Researcher: One residue stands out on this target: a lysine, a lone positive charge among leucine, phenylalanine, valine and methionine. What does a binder need in order to hold a patch like that? The target is a secretion system C-terminal sorting domain-containing protein from Robiginitalea, and the sequence may be only one domain of it.
Target sequence: MKQIYLLLFFMGTFGLAAQQTDAVAGSGEARIRLHPNPATANVVYIESDSAAPKTVRVYDLFGKVVLERRLSGDALAIDLLVPGVYMVRVEQKGRYATKKLVVR
The binder is a nanobody, numbered sequentially along the chain.
Starting binder sequence: EVQLVESGGGLVQPGGSLRLSCAASGYTVGDYINGWYRQAPGKGREFVAAIFDDGYIEYADSVKGRFTISRDNSKNTVYLQMNSLRAEDTAVYYCAALDIKYLTNIYWGQGTQVTVSS

The two are predicted to dock like this:
Amino acid sequence: MKQIYLLLFFMGTFGLAAQQTDAVAGSGEARIRLHPNPATANVVYIESDSAAPKTVRVYDLFGKVVLERRLSGDALAIDLLVPGVYMVRVEQKGRYATKKLVVR
Amino acid sequence: EVQLVESGGGLVQPGGSLRLSCAASGYTVGDYINGWYRQAPGKGREFVAAIFDDGYIEYADSVKGRFTISRDNSKNTVYLQMNSLRAEDTAVYYCAALDIKYLTNIYWGQGTQVTVSS
């Protein structure tokens, strides 16, 4: 049960009558695979070991979100991204993973 | 506590060189995205260069071939070597660190002034 959230971004805790999330961050959870990378076409694929929907945020090097999508499958359209380097944060089932994306 | 302290700014003639240093504490530079940004008077802050935790490096087009970002993990320090300086490079230069895992915080240094003038 119980999830943490988010009230204070850099704190992320709650006093937790519930539970811990165990397989959190750092463990490579939400084992995300992002390909192709570098991306040279208008679509990349974000694969994981779960069929649950994914919330995807793409950040530029100022930390600004430049693309946000909720995906029920694996394909992310990136036609709006200019060539450059981005950070892609994927949330699925309350877990996060971040991958570098190079767009050419 | 993350802290970033820039140094190495100053007044230099066009065509000259400067080396900026960013001494970091409270984190390991090799684990973060480390970058240099600059802000000229009356303008917004612009990206200059970044080095990623895996060593990938990106430059703004305006500085490619003239500037080199590097890091020394044993000194926990990030550098910006600036060569062939031009008047349009005049700005306050900021070191920044972005936590790649969470992307919720950017840590900024205080800035160091670079002035390119005859």

Modeller: The lysine is the target's Lys100. In the starting model, the binder's Asp54 forms a salt bridge with it, while Phe52 and Tyr56 lie against it. Around that charge the contacts are mostly nonpolar: binder Phe47 meets target Leu61 and Phe62, Ile33 meets Met87, and Leu103 meets Tyr59, Met87 and Thr98. Structures and outcomes alike are computed here, and no experiment has confirmed them.

Researcher: Start with position 58 in CDR2, a glutamate. Were the binder to carry E58Y, how would it fare against the starting design?

Modeller: Likely better, by prediction, so E58Y is carried forward as the current lead. Glu58 touches only target Val85. Tyr58 reaches Leu61, Gly84 and Val85, the pose shifts, and binder Tyr37 now also meets Leu61. A large aromatic ring probably suits this nonpolar spot better than a charge does.

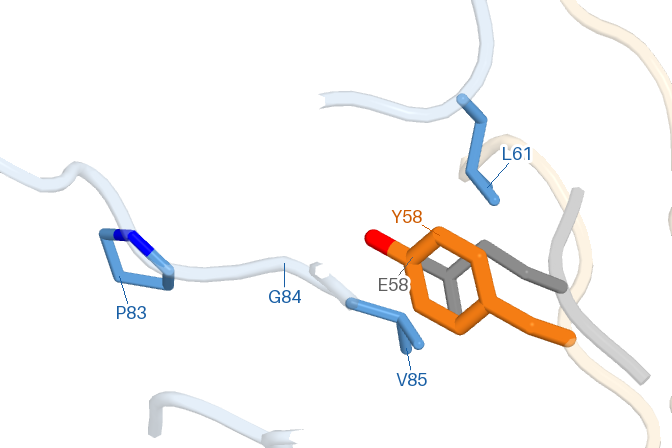
Close-up of E58Y, with the old side chain in gray, the new one in orange and target residues Leu61, Pro83, Gly84 and Val85 in blue. In every panel, a dashed line is a polar contact in that particular model; a bond that most other predictions lack is treated as absent in the text.

Researcher: Next, Tyr56, also in CDR2. Would Y56S disrupt binding?

Modeller: Yes, the prediction is a large loss, and the lead stays as it is. Tyr56 rests against target Val85 and Lys100. With serine, the model gives no pose reliable enough to read contacts from. Serine is small and polar, so it probably can't replace the surface the ring covered.

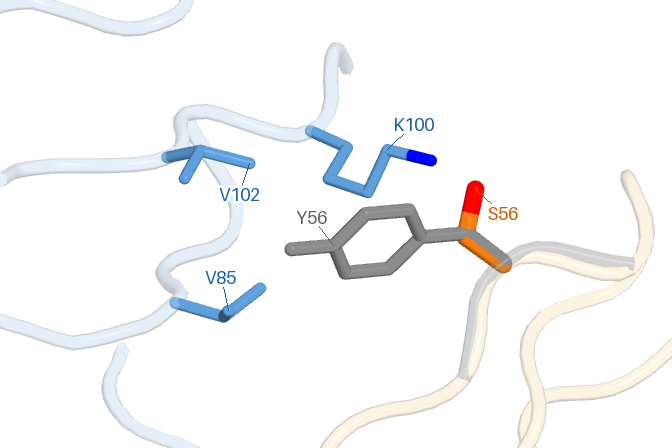
Close-up of Y56S, the variant laid onto the earlier design's pose, with target residues Val85, Lys100 and Val102.

Researcher: Take an acid at 56 and a change in CDR3: Y56E + K101Y. Does that design still hold onto the target as well as the current lead?

Modeller: No, it is predicted to hold on far less well, so neither edit is kept. Before the change, Tyr56 covers Val85 and Lys100, and the backbone of binder Lys101 hydrogen-bonds to target Thr98. Afterwards the pose is too uncertain to interpret. An acid near Lys100 sounds attractive, but the contacts can't say why it fails, or which edit is to blame.

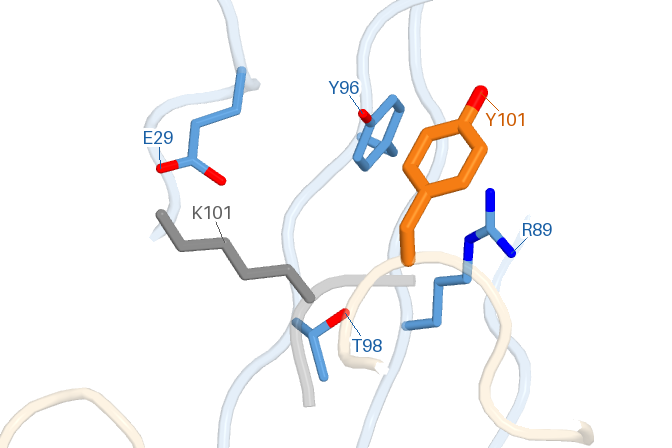
Close-up of K101Y, with target residues Glu29, Arg89, Tyr96 and Thr98.

Researcher: Back to position 58. How would Y58L fare against the current lead?

Modeller: Likely much worse, according to the prediction, so Tyr58 stays. Leu58 keeps Val85 but gives up Leu61 and Gly84, and Tyr37 loses Leu61 too. Leucine is nonpolar but smaller than tyrosine and has no ring, so greasiness alone probably isn't enough here.

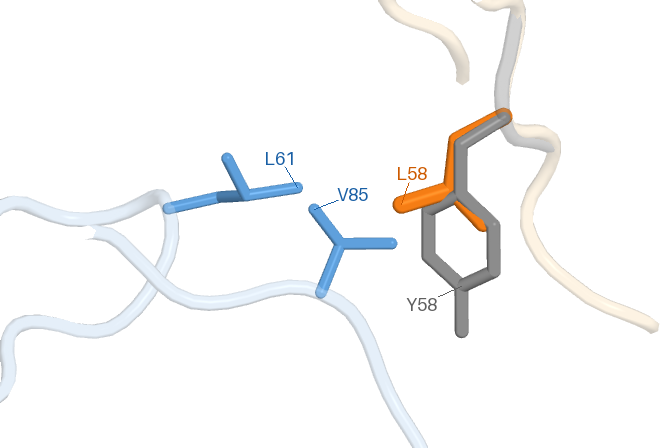
Close-up of Y58L, the old binder laid onto the new pose, with target residues Leu61 and Val85.

Researcher: Now two CDR3 edits together, L103P + I106L. Would they disrupt binding?

Modeller: No, the pair is predicted to improve it, and both edits join the current lead. Pro103 keeps Leu103's contacts with target Tyr59 and Met87 but drops Thr98. Ile106 only grazes Leu61 and Phe62, whereas Leu106 sits firmly against Phe62. Binder Thr104 gains Tyr59, while Tyr37 loses Leu61. The better grip on Phe62 may help, but the two edits can't be separated here.

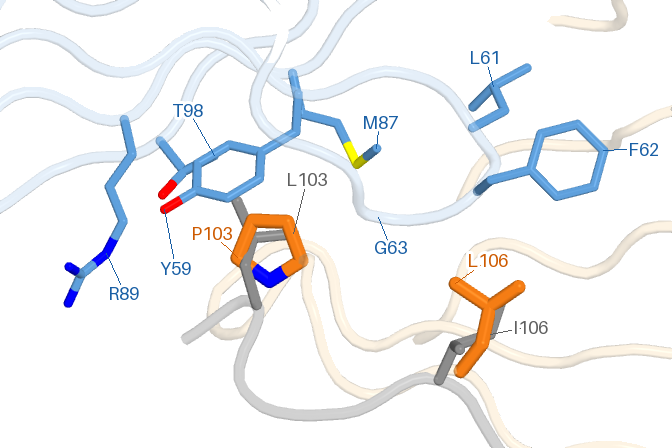
Close-up of L103P + I106L, with target residues Tyr59, Leu61, Phe62, Gly63, Met87, Arg89 and Thr98.

Researcher: What about Y58D + T104S? Does the design still hold on as well?

Modeller: No, the prediction is that it holds less well, and the lead is unchanged. Asp58 retains only Val85 of Tyr58's three contacts, and Ser104 has just a marginal touch on Tyr59 and Gly63. Tyr37 regains Leu61, and the backbone of Ile100 hydrogen-bonds to Thr98, yet neither gain makes up the difference. A short, charged side chain is probably a poor match for Val85, though the serine could share the blame.

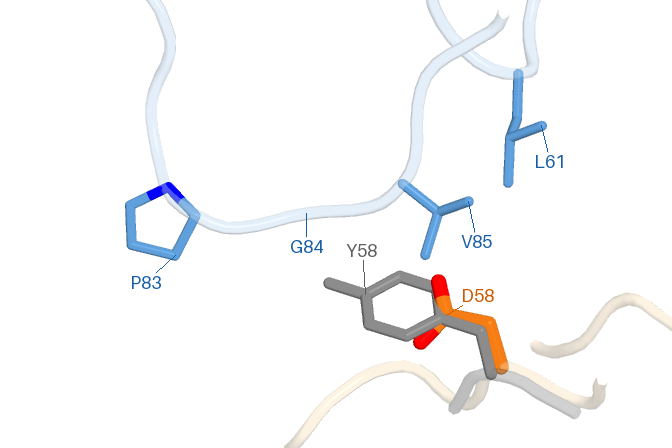
Close-up of Y58D, with target residues Leu61, Pro83, Gly84 and Val85.

Researcher: Consider I33V + F52W, one edit in CDR1 and one in CDR2. How would that compare with the current lead?

Modeller: Likely far worse, by prediction, so both are dropped. Val33 loses Ile33's contact with Met87, and binder Leu98 loses Met87 as well. Trp52 keeps Leu61, Val85 and Lys100 and even adds Met87, so its own contacts don't explain the drop. The larger ring system may cost something elsewhere, but the pair leaves that open.

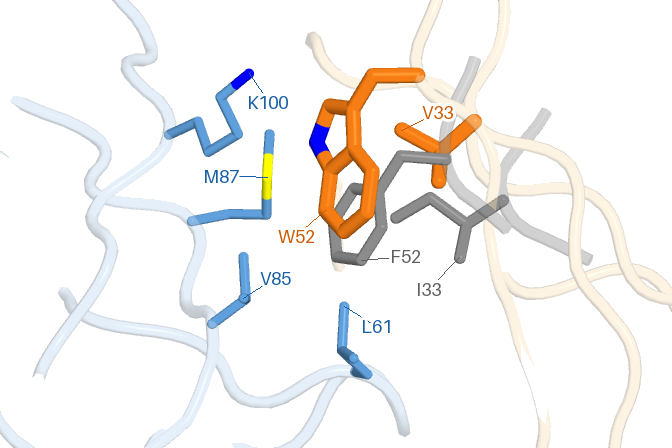
Close-up of I33V + F52W, with target residues Leu61, Val85, Met87 and Lys100.

Researcher: Would Y56L + T104G disrupt binding?

Modeller: Yes, severely, if the prediction holds, and the lead stands. Tyr56 now spans Val85, Lys100 and Val102; Leu56 keeps only Lys100. Gly104 has little left of Thr104's contact with Tyr59. The pose shifts, bringing Pro103 and the backbone of Lys101 to Arg89, while Ile100 loses Met87. Both new side chains are smaller, which probably leaves surface uncovered, but their shares can't be told apart.

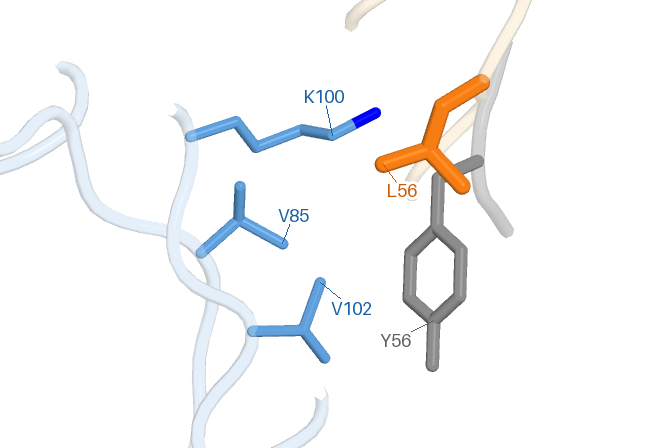
Close-up of Y56L, with target residues Val85, Lys100 and Val102.

Researcher: Position 103 by itself, then: P103Q. Does it hold on as well as the current lead?

Modeller: No, it is predicted to hold less well, so Pro103 stays. Proline touches Tyr59 and Met87, while Gln103 makes no lasting contact with the target. A new hydrogen bond from Ile100's backbone to Thr98 doesn't compensate. A polar side chain probably gains little beside Met87.

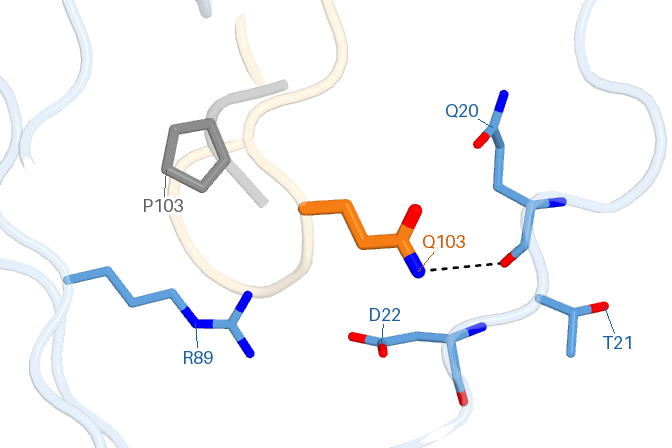
Close-up of P103Q, the old binder laid onto the new pose, with target residues Gln20, Thr21, Asp22 and Arg89.

Researcher: How would Y32W + T104S fare against the current lead?

Modeller: Likely better, by prediction, and both edits are carried forward. Residue 32 has no steady target contact as tyrosine or as tryptophan. Ser104 keeps Thr104's place against Tyr59. The gains are elsewhere: binder Arg45 now lies against Phe62, and Pro103 reaches Arg89. The contacts don't show which edit brings the improvement.

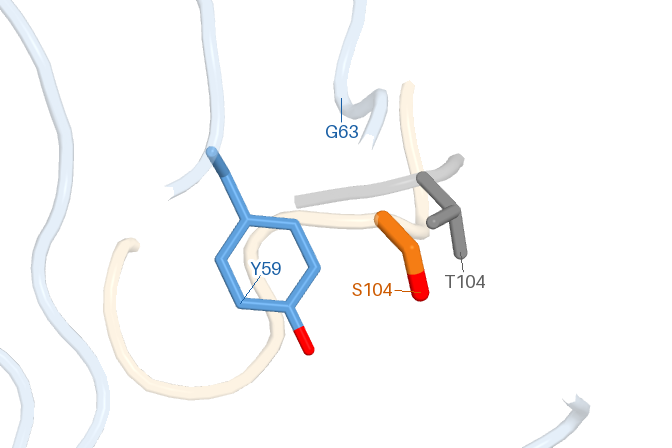
Close-up of T104S, with target residues Tyr59 and Gly63.

Researcher: Would Y56I + Y58H disrupt binding?

Modeller: Yes, the predicted loss is large, and both tyrosines remain. Together they cover Leu61, Gly84, Val85, Lys100 and Val102. The variant's pose is too unsure to say what replaces those contacts. Both substitutes are smaller than tyrosine, which may be the problem, but the edits aren't separated.

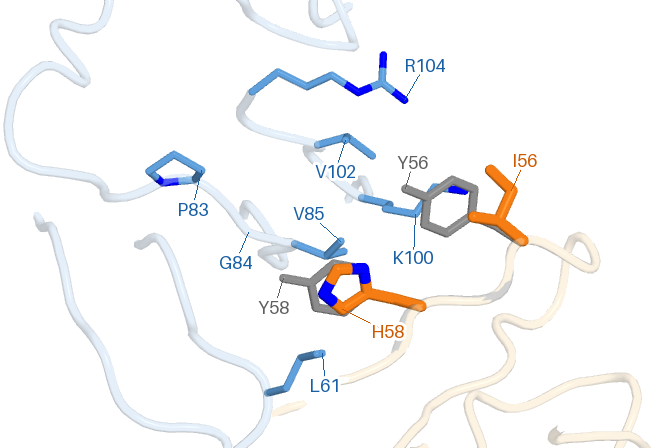
Close-up of Y56I + Y58H, the variant laid onto the earlier design's pose, with target residues Leu61, Pro83, Gly84, Val85, Lys100, Val102 and Arg104.

Researcher: Does P103L hold onto the target as well as the current lead?

Modeller: No, it is predicted to do far worse, so proline is kept. Leu103 still meets Tyr59 and Met87 and swaps Arg89 for Thr98. Phe52 gains Met87, but Arg45 loses Phe62 and Leu98 loses Met87. Leucine is nonpolar too, so greasiness can't be the whole story; the contacts lost nearby may matter more.

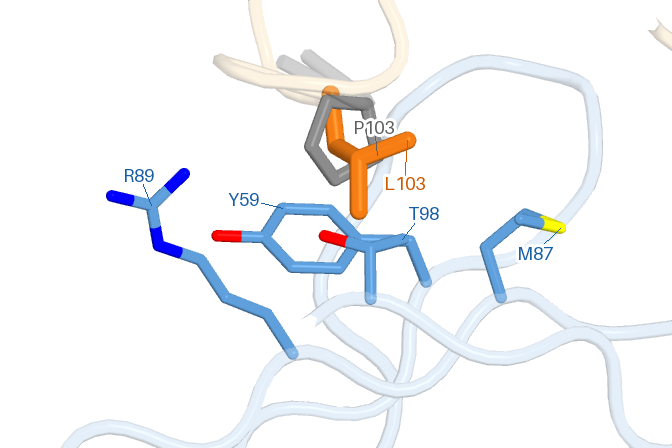
Close-up of P103L, with target residues Tyr59, Met87, Arg89 and Thr98.

Researcher: How would Y102F compare with the current lead?

Modeller: Likely on par, by prediction, so it isn't adopted. Tyr102 only brushes target Ala23, and Phe102 has no steady contact. Dropping the hydroxyl probably matters little where there is so little contact to lose.

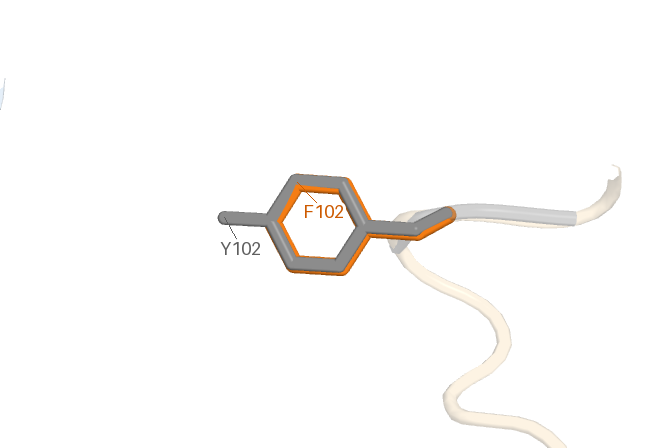
Close-up of Y102F, the old binder laid onto the new pose, with no target residue close enough to be drawn.

Researcher: And I33V alone: would it disrupt binding?

Modeller: No, binding is predicted to be about the same, and the lead keeps Ile33. Ile33 rests on Met87; the slightly smaller valine has no steady contact. That contact is probably worth little in this design.

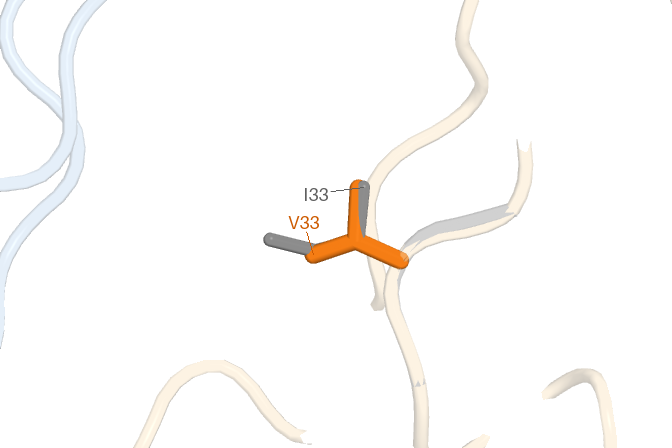
Close-up of I33V, the old binder laid onto the new pose, with no target residue close enough to be drawn.

Researcher: Does Y58D + L106R hold on as well as the current lead?

Modeller: No, far less well by prediction, and neither edit is kept. Asp58 is again left with Val85 alone. Arg106 stays against Phe62, and its side chain hydrogen-bonds to that residue's backbone; binder Trp108 also reaches Phe62. Tyr56, however, loses Val102. Putting charges in place of two nonpolar contacts probably costs more than the hydrogen bond returns, though the pair hides each share.

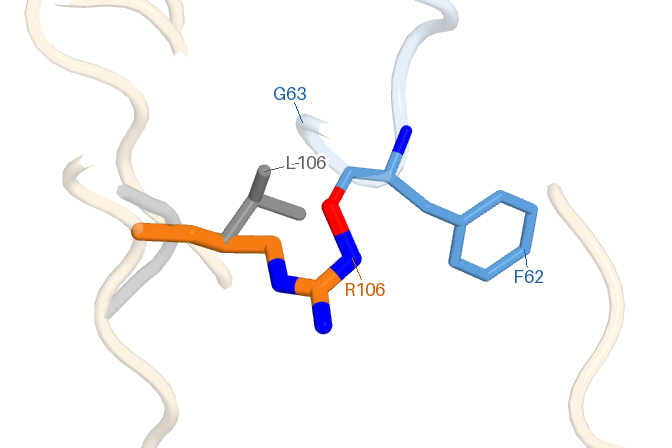
Close-up of L106R, the old binder laid onto the new pose, with target residues Phe62 and Gly63.

Researcher: How would Y56I + K101S fare?

Modeller: Likely far worse than the current lead, by prediction, so both are rejected. Ile56 keeps Lys100 but loses Val85 and Val102. Ser101's backbone hydrogen-bonds to Arg89, where Lys101 had only slight contact. Tyr58 moves onto Lys100 and Val102 and gives up Leu61. Isoleucine lacks tyrosine's ring and reach, which may explain the loss, but Ser101 can't be cleared.

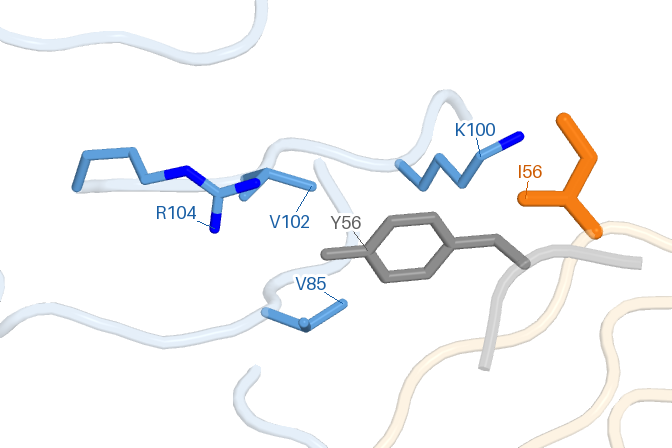
Close-up of Y56I, with target residues Val85, Lys100, Val102 and Arg104.

Researcher: Which design ends up as the overall best?

Modeller: The one carrying E58Y + L103P + I106L + Y32W + T104S, predicted to be far better than the start, with a confidently modelled interface.
Final binder sequence: EVQLVESGGGLVQPGGSLRLSCAASGYTVGDWINGWYRQAPGKGREFVAAIFDDGYIYYADSVKGRFTISRDNSKNTVYLQMNSLRAEDTAVYYCAALDIKYPSNLYWGQGTQVTVSS

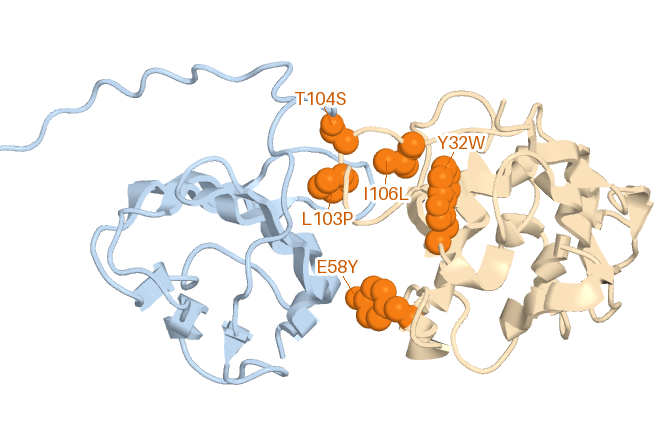
The whole final complex, target in pale blue and binder in pale orange, with the side chains that differ from the start shown as orange spheres.

Researcher: So what does this target want from a binder?

Modeller: The predictions favor two tyrosines in CDR2. Tyr56 spans Val85, Lys100 and Val102, and serine alone there is heavily penalized; glutamate, leucine and isoleucine also fail, though always alongside another edit. Tyr58 covers Leu61, Gly84 and Val85, and beats glutamate and leucine in single swaps. Aspartate and histidine do poorly there too, but only in pairs.

In CDR3, they favor proline at 103 over glutamine or leucine, and a nonpolar residue at 106 against Phe62. Leucine is the best supported choice at 106, but it was never tested alone. Serine works at 104, though its own contribution is unclear.

Phe52 looks worth keeping: tryptophan failed there alongside I33V, an edit that is neutral alone in a later lead. Asp54 pairs with Lys100 in the final model, but no edit tests it. Positions 33 and 102 tolerate the small changes tried. The main things to avoid are small or ringless side chains at 56 and charge at 58.